# Fitting a helical minibinder to a C1q domain

How can a small helical protein cover exposed aliphatic and aromatic side chains while satisfying the polar groups among them? This site on a C1q domain-containing protein from Bacteroides poses that problem across a surface made mostly of strands and loops. All structures and binding outcomes here are computed predictions, not experimental measurements.

Target sequence: MAEQDIREDQMTITNTVDYLRGLKGKDSALIAPGNLLSALFQYRGIVQDANNSLDAGYYTVNSSAIPNIPYAGYGILVVFKASNYIIQLYLYGDGIKQRKSPDIGVSWGDWKSITFT

Starting binder, 68 residues: SRKAEIRRNKEVLKMMVKAFADEMKKQKGEEAAKDFKNLLKKIKKSEDSEEELKKNMNEFLKLIIKAL

Backbone model:
């Protein structure tokens, strides 16, 4: 596994690039491309509690009362791992929310709308 | 089956790309969303193979890195 300090405007994507720039803010958070690919190919089942949905992959949300989901109703929870970071993206009818855990699900940041630069 | 799993993953990839395209359009306008929209069209026409899924996923990754 290679660690890289990749500038945003000069990033090169190959099969050997193992890290991504962070999803929000000025700091780079590294997401390995393999973790993103695993998220798209690995169905993990229905979310029971988003705080415990820690496996890289995607989960479905099919009910209105799932703990720690930021919006009741149907959606897709996508989970990425990068070192000790767990990144969750929740895709629902009205947008995309994200949050991060820096400690493999022990603590969580707030759900925030994704912001493009 | 393996082929059914490929088709399911292709559907999820399309949903993710569409969600990003719609959100990019909302935040930054139609021109900014163009690359996500074009990728969505490409995925819709792609074959149901693991190779095509990986290729299109890598393209999605490039767009995400640039957008975030």

The binder's helix 1 runs from target Phe41 and Tyr58 to target Phe116, and helix 3 supplies the remaining contacts. Each round applies several swaps together to the best design so far.

## The contact faces of helices 1 and 3

In round 1, E23L+K54M+M57V is predicted to be strongly damaging. Originally, binder Glu23 meets target Phe116, binder Lys54 meets target Phe41, and binder Met57 lies against target Leu36, Leu37 and Leu40. Short, branched valine may fill that space poorly, but the variant has no reliable pose to inspect.

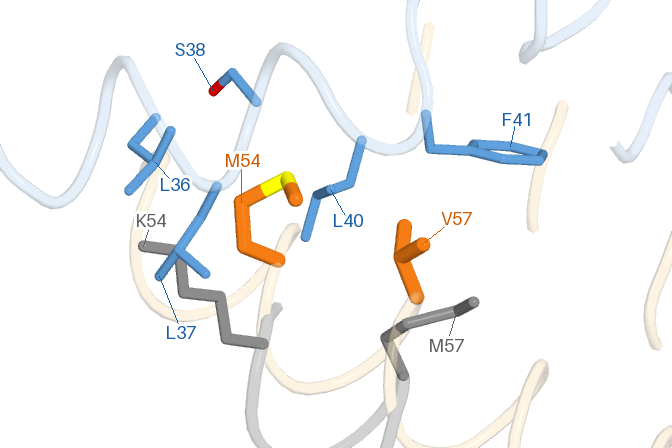
K54M and M57V near target Leu36, Leu37, Leu40 and Phe41, with old side chains gray, new ones orange and target residues blue. Here and below, any dashes link polar atoms that lie close in one sampled model; the text goes by what most predictions agree on, which may be fewer bonds.

Round 2 tries M16E+K28A+I65V, predicted to be severely damaging. No dependable complex emerges. Binder Met16 had rested on target Leu40, Val78 and Leu91, where burying a charge is probably costly. The other swaps shorten side chains that reached target Phe116 and Leu20.

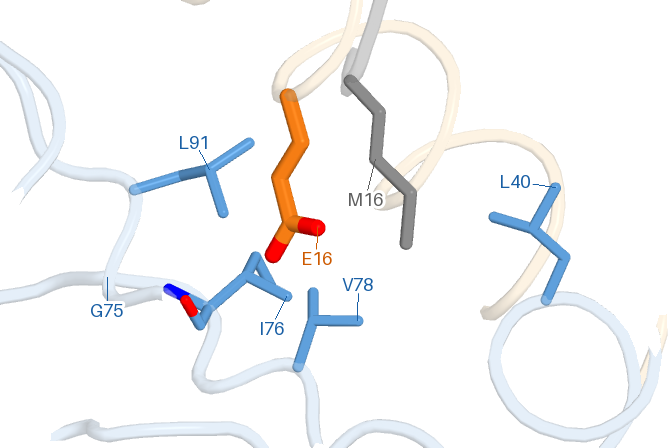
M16E overlaid on the earlier pose, beside target Leu40, Val78 and Leu91.

R8Y+M16E+I65Q, in round 3, is also predicted to be very damaging. Its placement is uncertain. Besides repeating the glutamate, it removes the arginine that hydrogen-bonds to target Tyr58 and offers target Leu20 a polar neighbor.

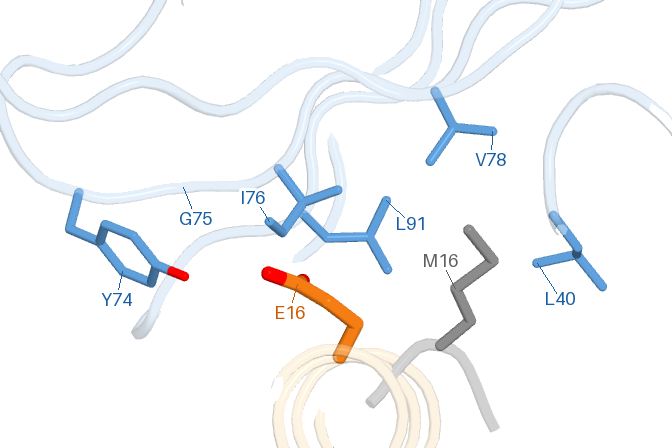
M16E on the earlier pose, with target Leu40, Tyr74, Ile76 and Leu91.

For round 4, L61I+I65Y+A67Q is predicted to be highly damaging. Binder Leu61 and Ile65 had shared target Leu20, while binder Ala67 made a backbone hydrogen bond with target Thr117. Reshaping these side chains may unseat helix 3, though no clear pose confirms it.

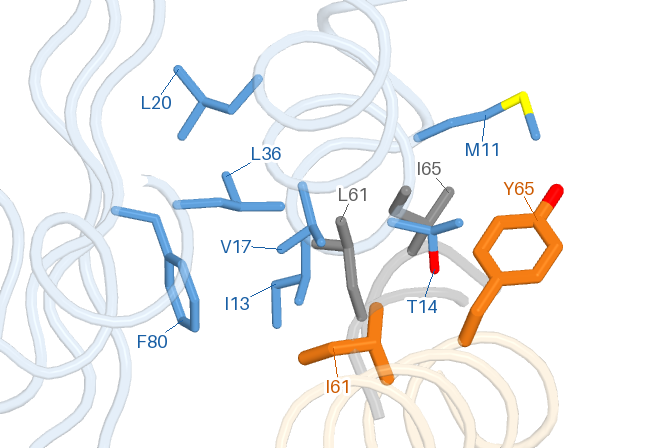
I65Y and L61I near target Val17, Leu20, Leu36 and Phe80.

## Around the target's C-terminal tail

Round 5 brings F20Y+E23L+F60L, predicted to be damaging. Binder Phe20 had nestled among target Ile96, Ile114 and Phe116, whereas binder Phe60 only grazed target Leu40. Tyrosine's hydroxyl may lack a partner in that nonpolar cluster, but the new contacts are unresolved.

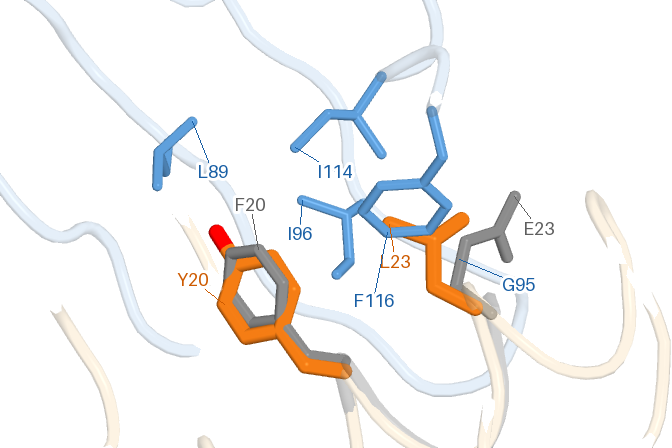
F20Y and E23L on the earlier pose, near target Ile96, Ile114 and Phe116.

The swaps of round 6, F20Y+K28R+K54V, are predicted to be damaging. The hydroxyl recurs, now with replacements for the lysines that touched target Phe116 and Phe41. With no trustworthy pose, tyrosine remains only a suspect.

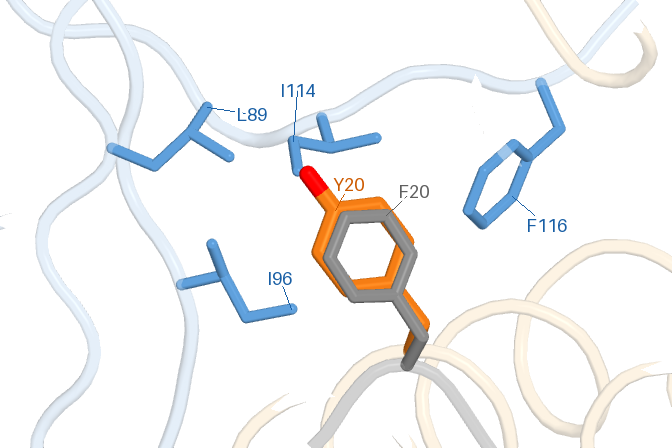
F20Y among target Leu89, Ile96, Ile114 and Phe116.

In round 7, Q27L+K62W+L68W is predicted to be strongly damaging. The variant cannot be placed reliably. Leucine cannot reproduce binder Gln27's hydrogen bonds to the backbone of target Ile114 and Phe116, and tryptophan may crowd the space binder Leu68 filled. Binder Lys62 had no lasting contact.

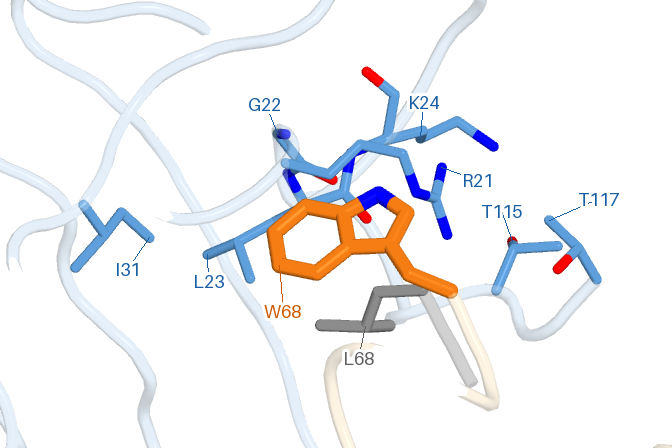
L68W on the earlier pose, beside target Leu23, Ile31 and Thr117.

## The surface around target Phe41 and Phe80

Round 8 introduces N9D+M57L+L61F, predicted to be strongly advantageous, and this becomes the best design so far. The pose shifts. Binder Leu57 keeps target Leu37 and exchanges target Leu36 and Leu40 for Phe41. Binder position 61 moves from target Leu20, Pro33 and Leu36 to Leu37 and Phe80, plausibly gaining aromatic packing. Binder Asp9 still hydrogen-bonds to target Tyr58 but loses asparagine's bond to the backbone of target Phe41. No swap can be credited alone.

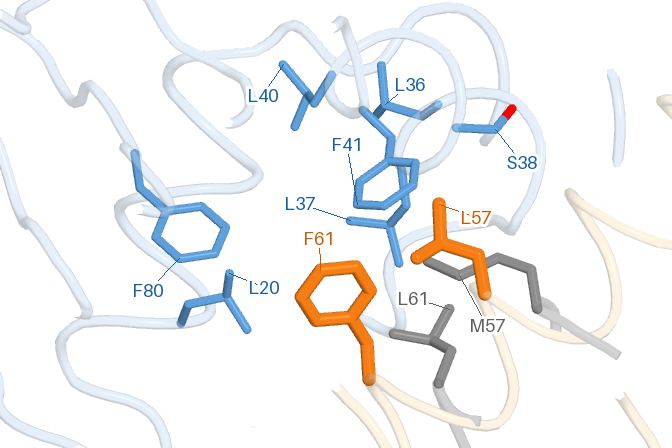
M57L and L61F with target Leu37, Phe41 and Phe80.

K37R+L57P+L68Q follows in round 9 and is predicted to be severely damaging. No credible pose remains. Proline probably distorts helix 3 where it meets target Leu37 and Phe41, and glutamine replaces a leucine resting on target Phe116. Binder Lys37, in helix 2, had no persistent contact.

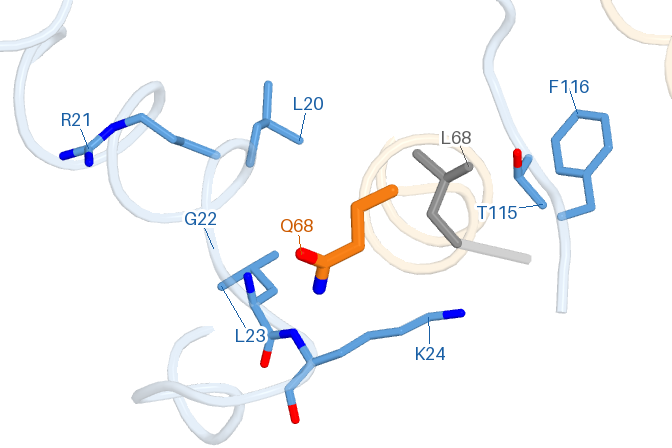
L68Q on the earlier pose, near target Leu23, Thr115 and Phe116.

In round 10, M16I+N58V+F61L is predicted to be damaging. The binder sits differently: its Ile16 keeps target Leu91 but trades target Phe41, Ile76 and Val78 for Tyr92 and Ile96, and its Val58 reaches target Phe41. Binder Leu61 merely brushes target Phe80, suggesting that the lost ring matters.

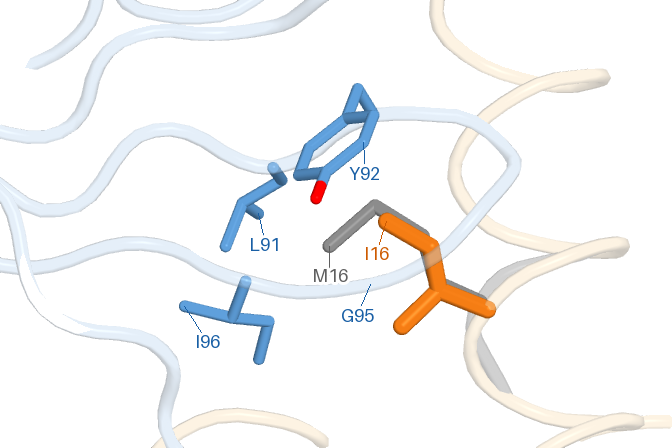
M16I with the old binder overlaid on the new pose, near target Leu91, Tyr92 and Ile96.

## The ends and edges of the interface

Round 11 tests E23M+K28N+K62L, predicted to be very damaging. Binder Glu23 and Lys28 had both leaned on target Phe116, while binder Lys62 skimmed target Ile31. Long charged side chains may cover the ring while keeping their tips in water, but the variant's geometry is too uncertain to tell.

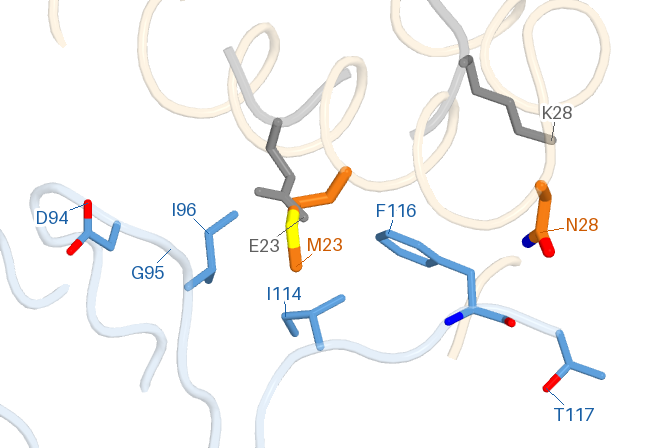
E23M and K28N near target Ile96, Phe116 and Thr117.

For round 12, L13F+Q27W+N58F is predicted to be highly damaging. No convincing pose is found. Binder Leu13 had contacted target Phe41, and binder Asn58 had grazed target Pro33, Gly34 and Leu37. The new rings may be too bulky, and binder Gln27's amide is gone.

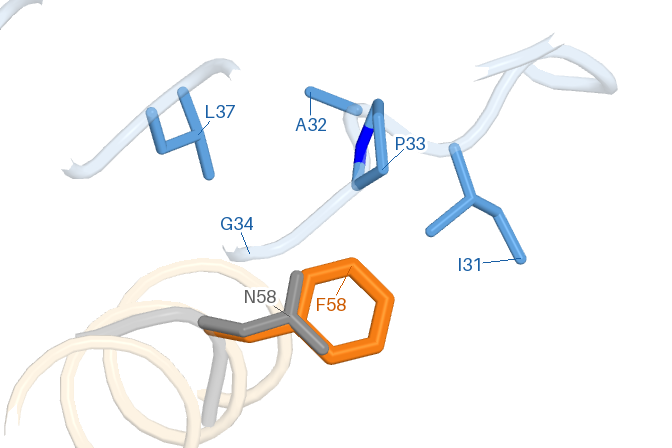
N58F on the earlier pose, beside target Pro33, Gly34 and Leu37.

Round 13's K28H+K62V+A67Q is predicted to be strongly damaging. Binder His28 gains a hydrogen bond to the backbone of target Phe116, but binder positions 28 and 67 both lose target Thr117, and binder Leu57 loses target Leu37. Small alanine may be what lets the two backbones meet.

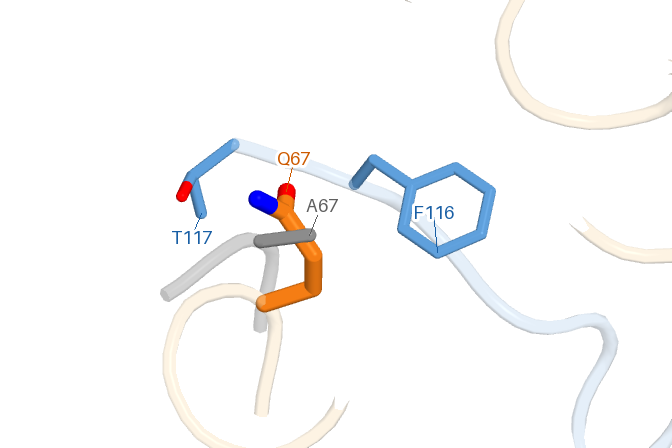
A67Q with the old binder overlaid on the new pose, beside target Phe116 and Thr117.

In round 14, V12G+N58V+L68Q is predicted to be severely damaging. Binder Val12 had covered target Phe41, Tyr58 and Ile76; glycine scarcely reaches the last, probably leaving a gap and loosening the helix. Binder Gln68 trades packing on target Phe116 for a backbone hydrogen bond to target Thr117, and binder Val58 finds no stable partner.

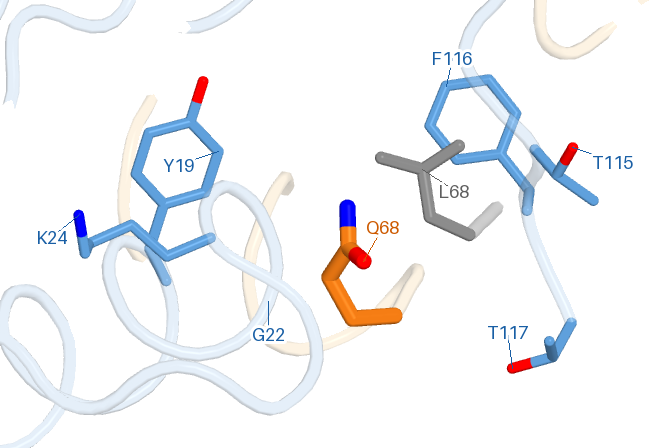
L68Q near target Thr115, Phe116 and Thr117.

D9N+E23L+K28Y, in round 15, is predicted to be very damaging. It restores the starting asparagine beside target Tyr58 and removes charged side chains flanking target Phe116. The pose is unresolved, so contacts cannot explain the loss.

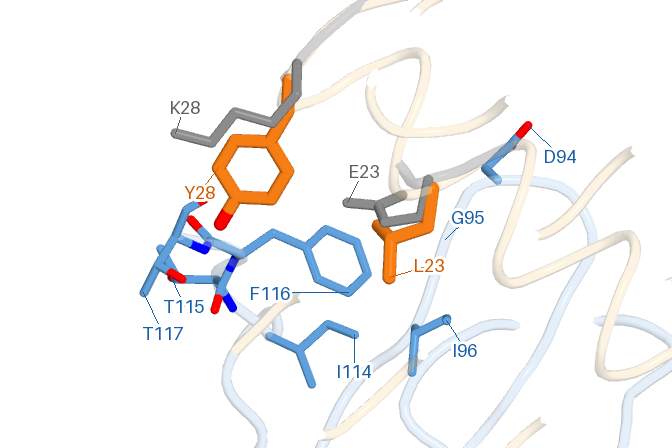
E23L and K28Y on the earlier pose, around target Ile114, Phe116 and Thr117.

Round 16 combines D9N+Q27E+K28H, predicted to be strongly damaging. Placement is again unreliable. Unlike glutamine, charged glutamate cannot donate a hydrogen bond to the target's backbone, which is one possible cause.

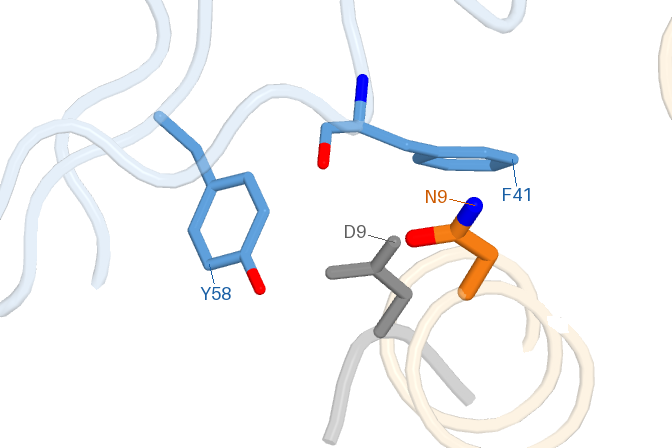
D9N beside target Phe41 and Tyr58.

## The strands around target Leu91

In round 17, M16T+N58M+I65L is predicted to be advantageous and is carried forward. In a shifted pose, binder Met58 lies against target Leu37 and Ala39, where asparagine made only glancing contact, and binder Leu57 adds target Ala39 and Leu40. Binder Thr16 retains only target Leu91, binder position 65 leaves target Tyr19, and other helix 1 contacts with target Ile76 and Leu91 lapse. Better packing on the target's loop may outweigh these losses.

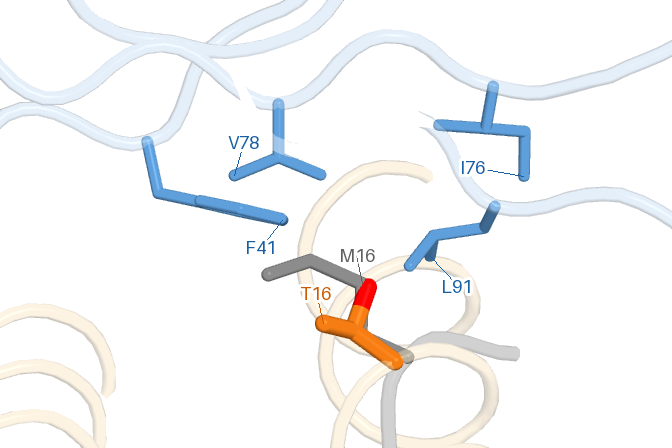
M16T with target Phe41, Ile76, Val78 and Leu91.

Round 18 applies F20H+F36M+L68R, predicted to be damaging. The binder adopts another pose. Its Phe20 had engaged target Leu89, Ile96, Ile114 and Phe116, but histidine keeps only the last. Binder Arg68 loses target Ile114 and Phe116, and binder Met36 loses a faint touch on the latter. Reduced nonpolar coverage is a likely reason.

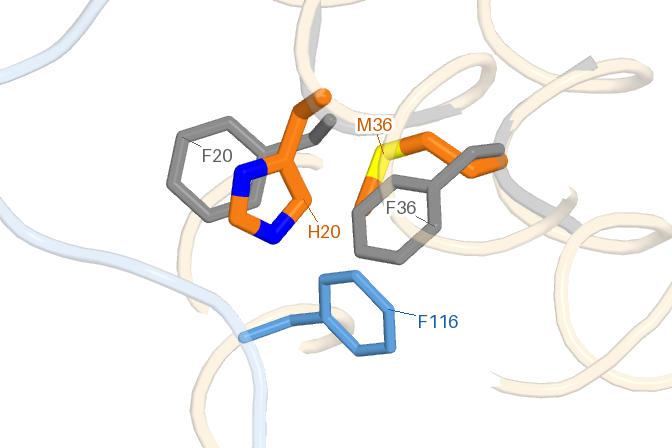
F20H and F36M with the old binder overlaid on the new pose, near target Phe116.

## What this target wants

The best design overall comes from round 17. It carries N9D+M16T+M57L+N58M+L61F+I65L, a combination predicted to be strongly advantageous over the start.

Final sequence: SRKAEIRRDKEVLKMTVKAFADEMKKQKGEEAAKDFKNLLKKIKKSEDSEEELKKNLMEFFKLILKAL

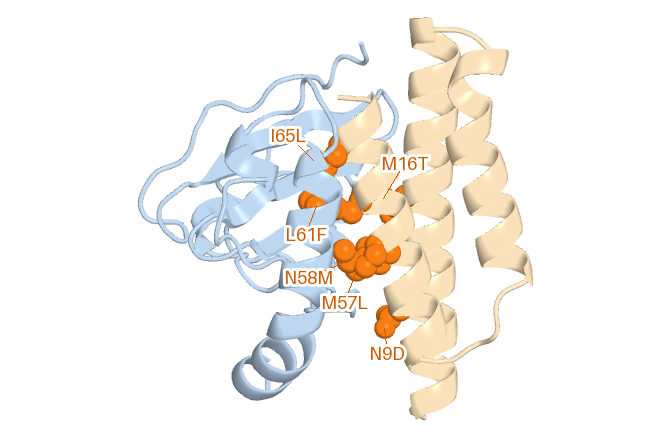
The final complex, with the target pale blue, the binder pale orange and side chains that differ from the start as orange spheres.

The predictions favor nonpolar coverage of two regions. Around target Leu37, Phe41 and Phe80, they favor binder Val12, Leu13, Leu57, Met58 and aromatic Phe61. Around target Phe116, they favor binder Phe20, Met24 and Leu68, bordered by the long, charged Glu23 and Lys28.

The favored polar contacts come from binder Asp9 to target Tyr58, binder Gln27 to the backbone of the target's tail, and the backbone of small binder Ala67 to target Thr117.

In the binder, the predictions discourage glutamate at 16, glycine at 12, proline at 57, more polar rings at 20, and polar or oversized residues at 68. Because every swap comes with others, each preference remains an inference.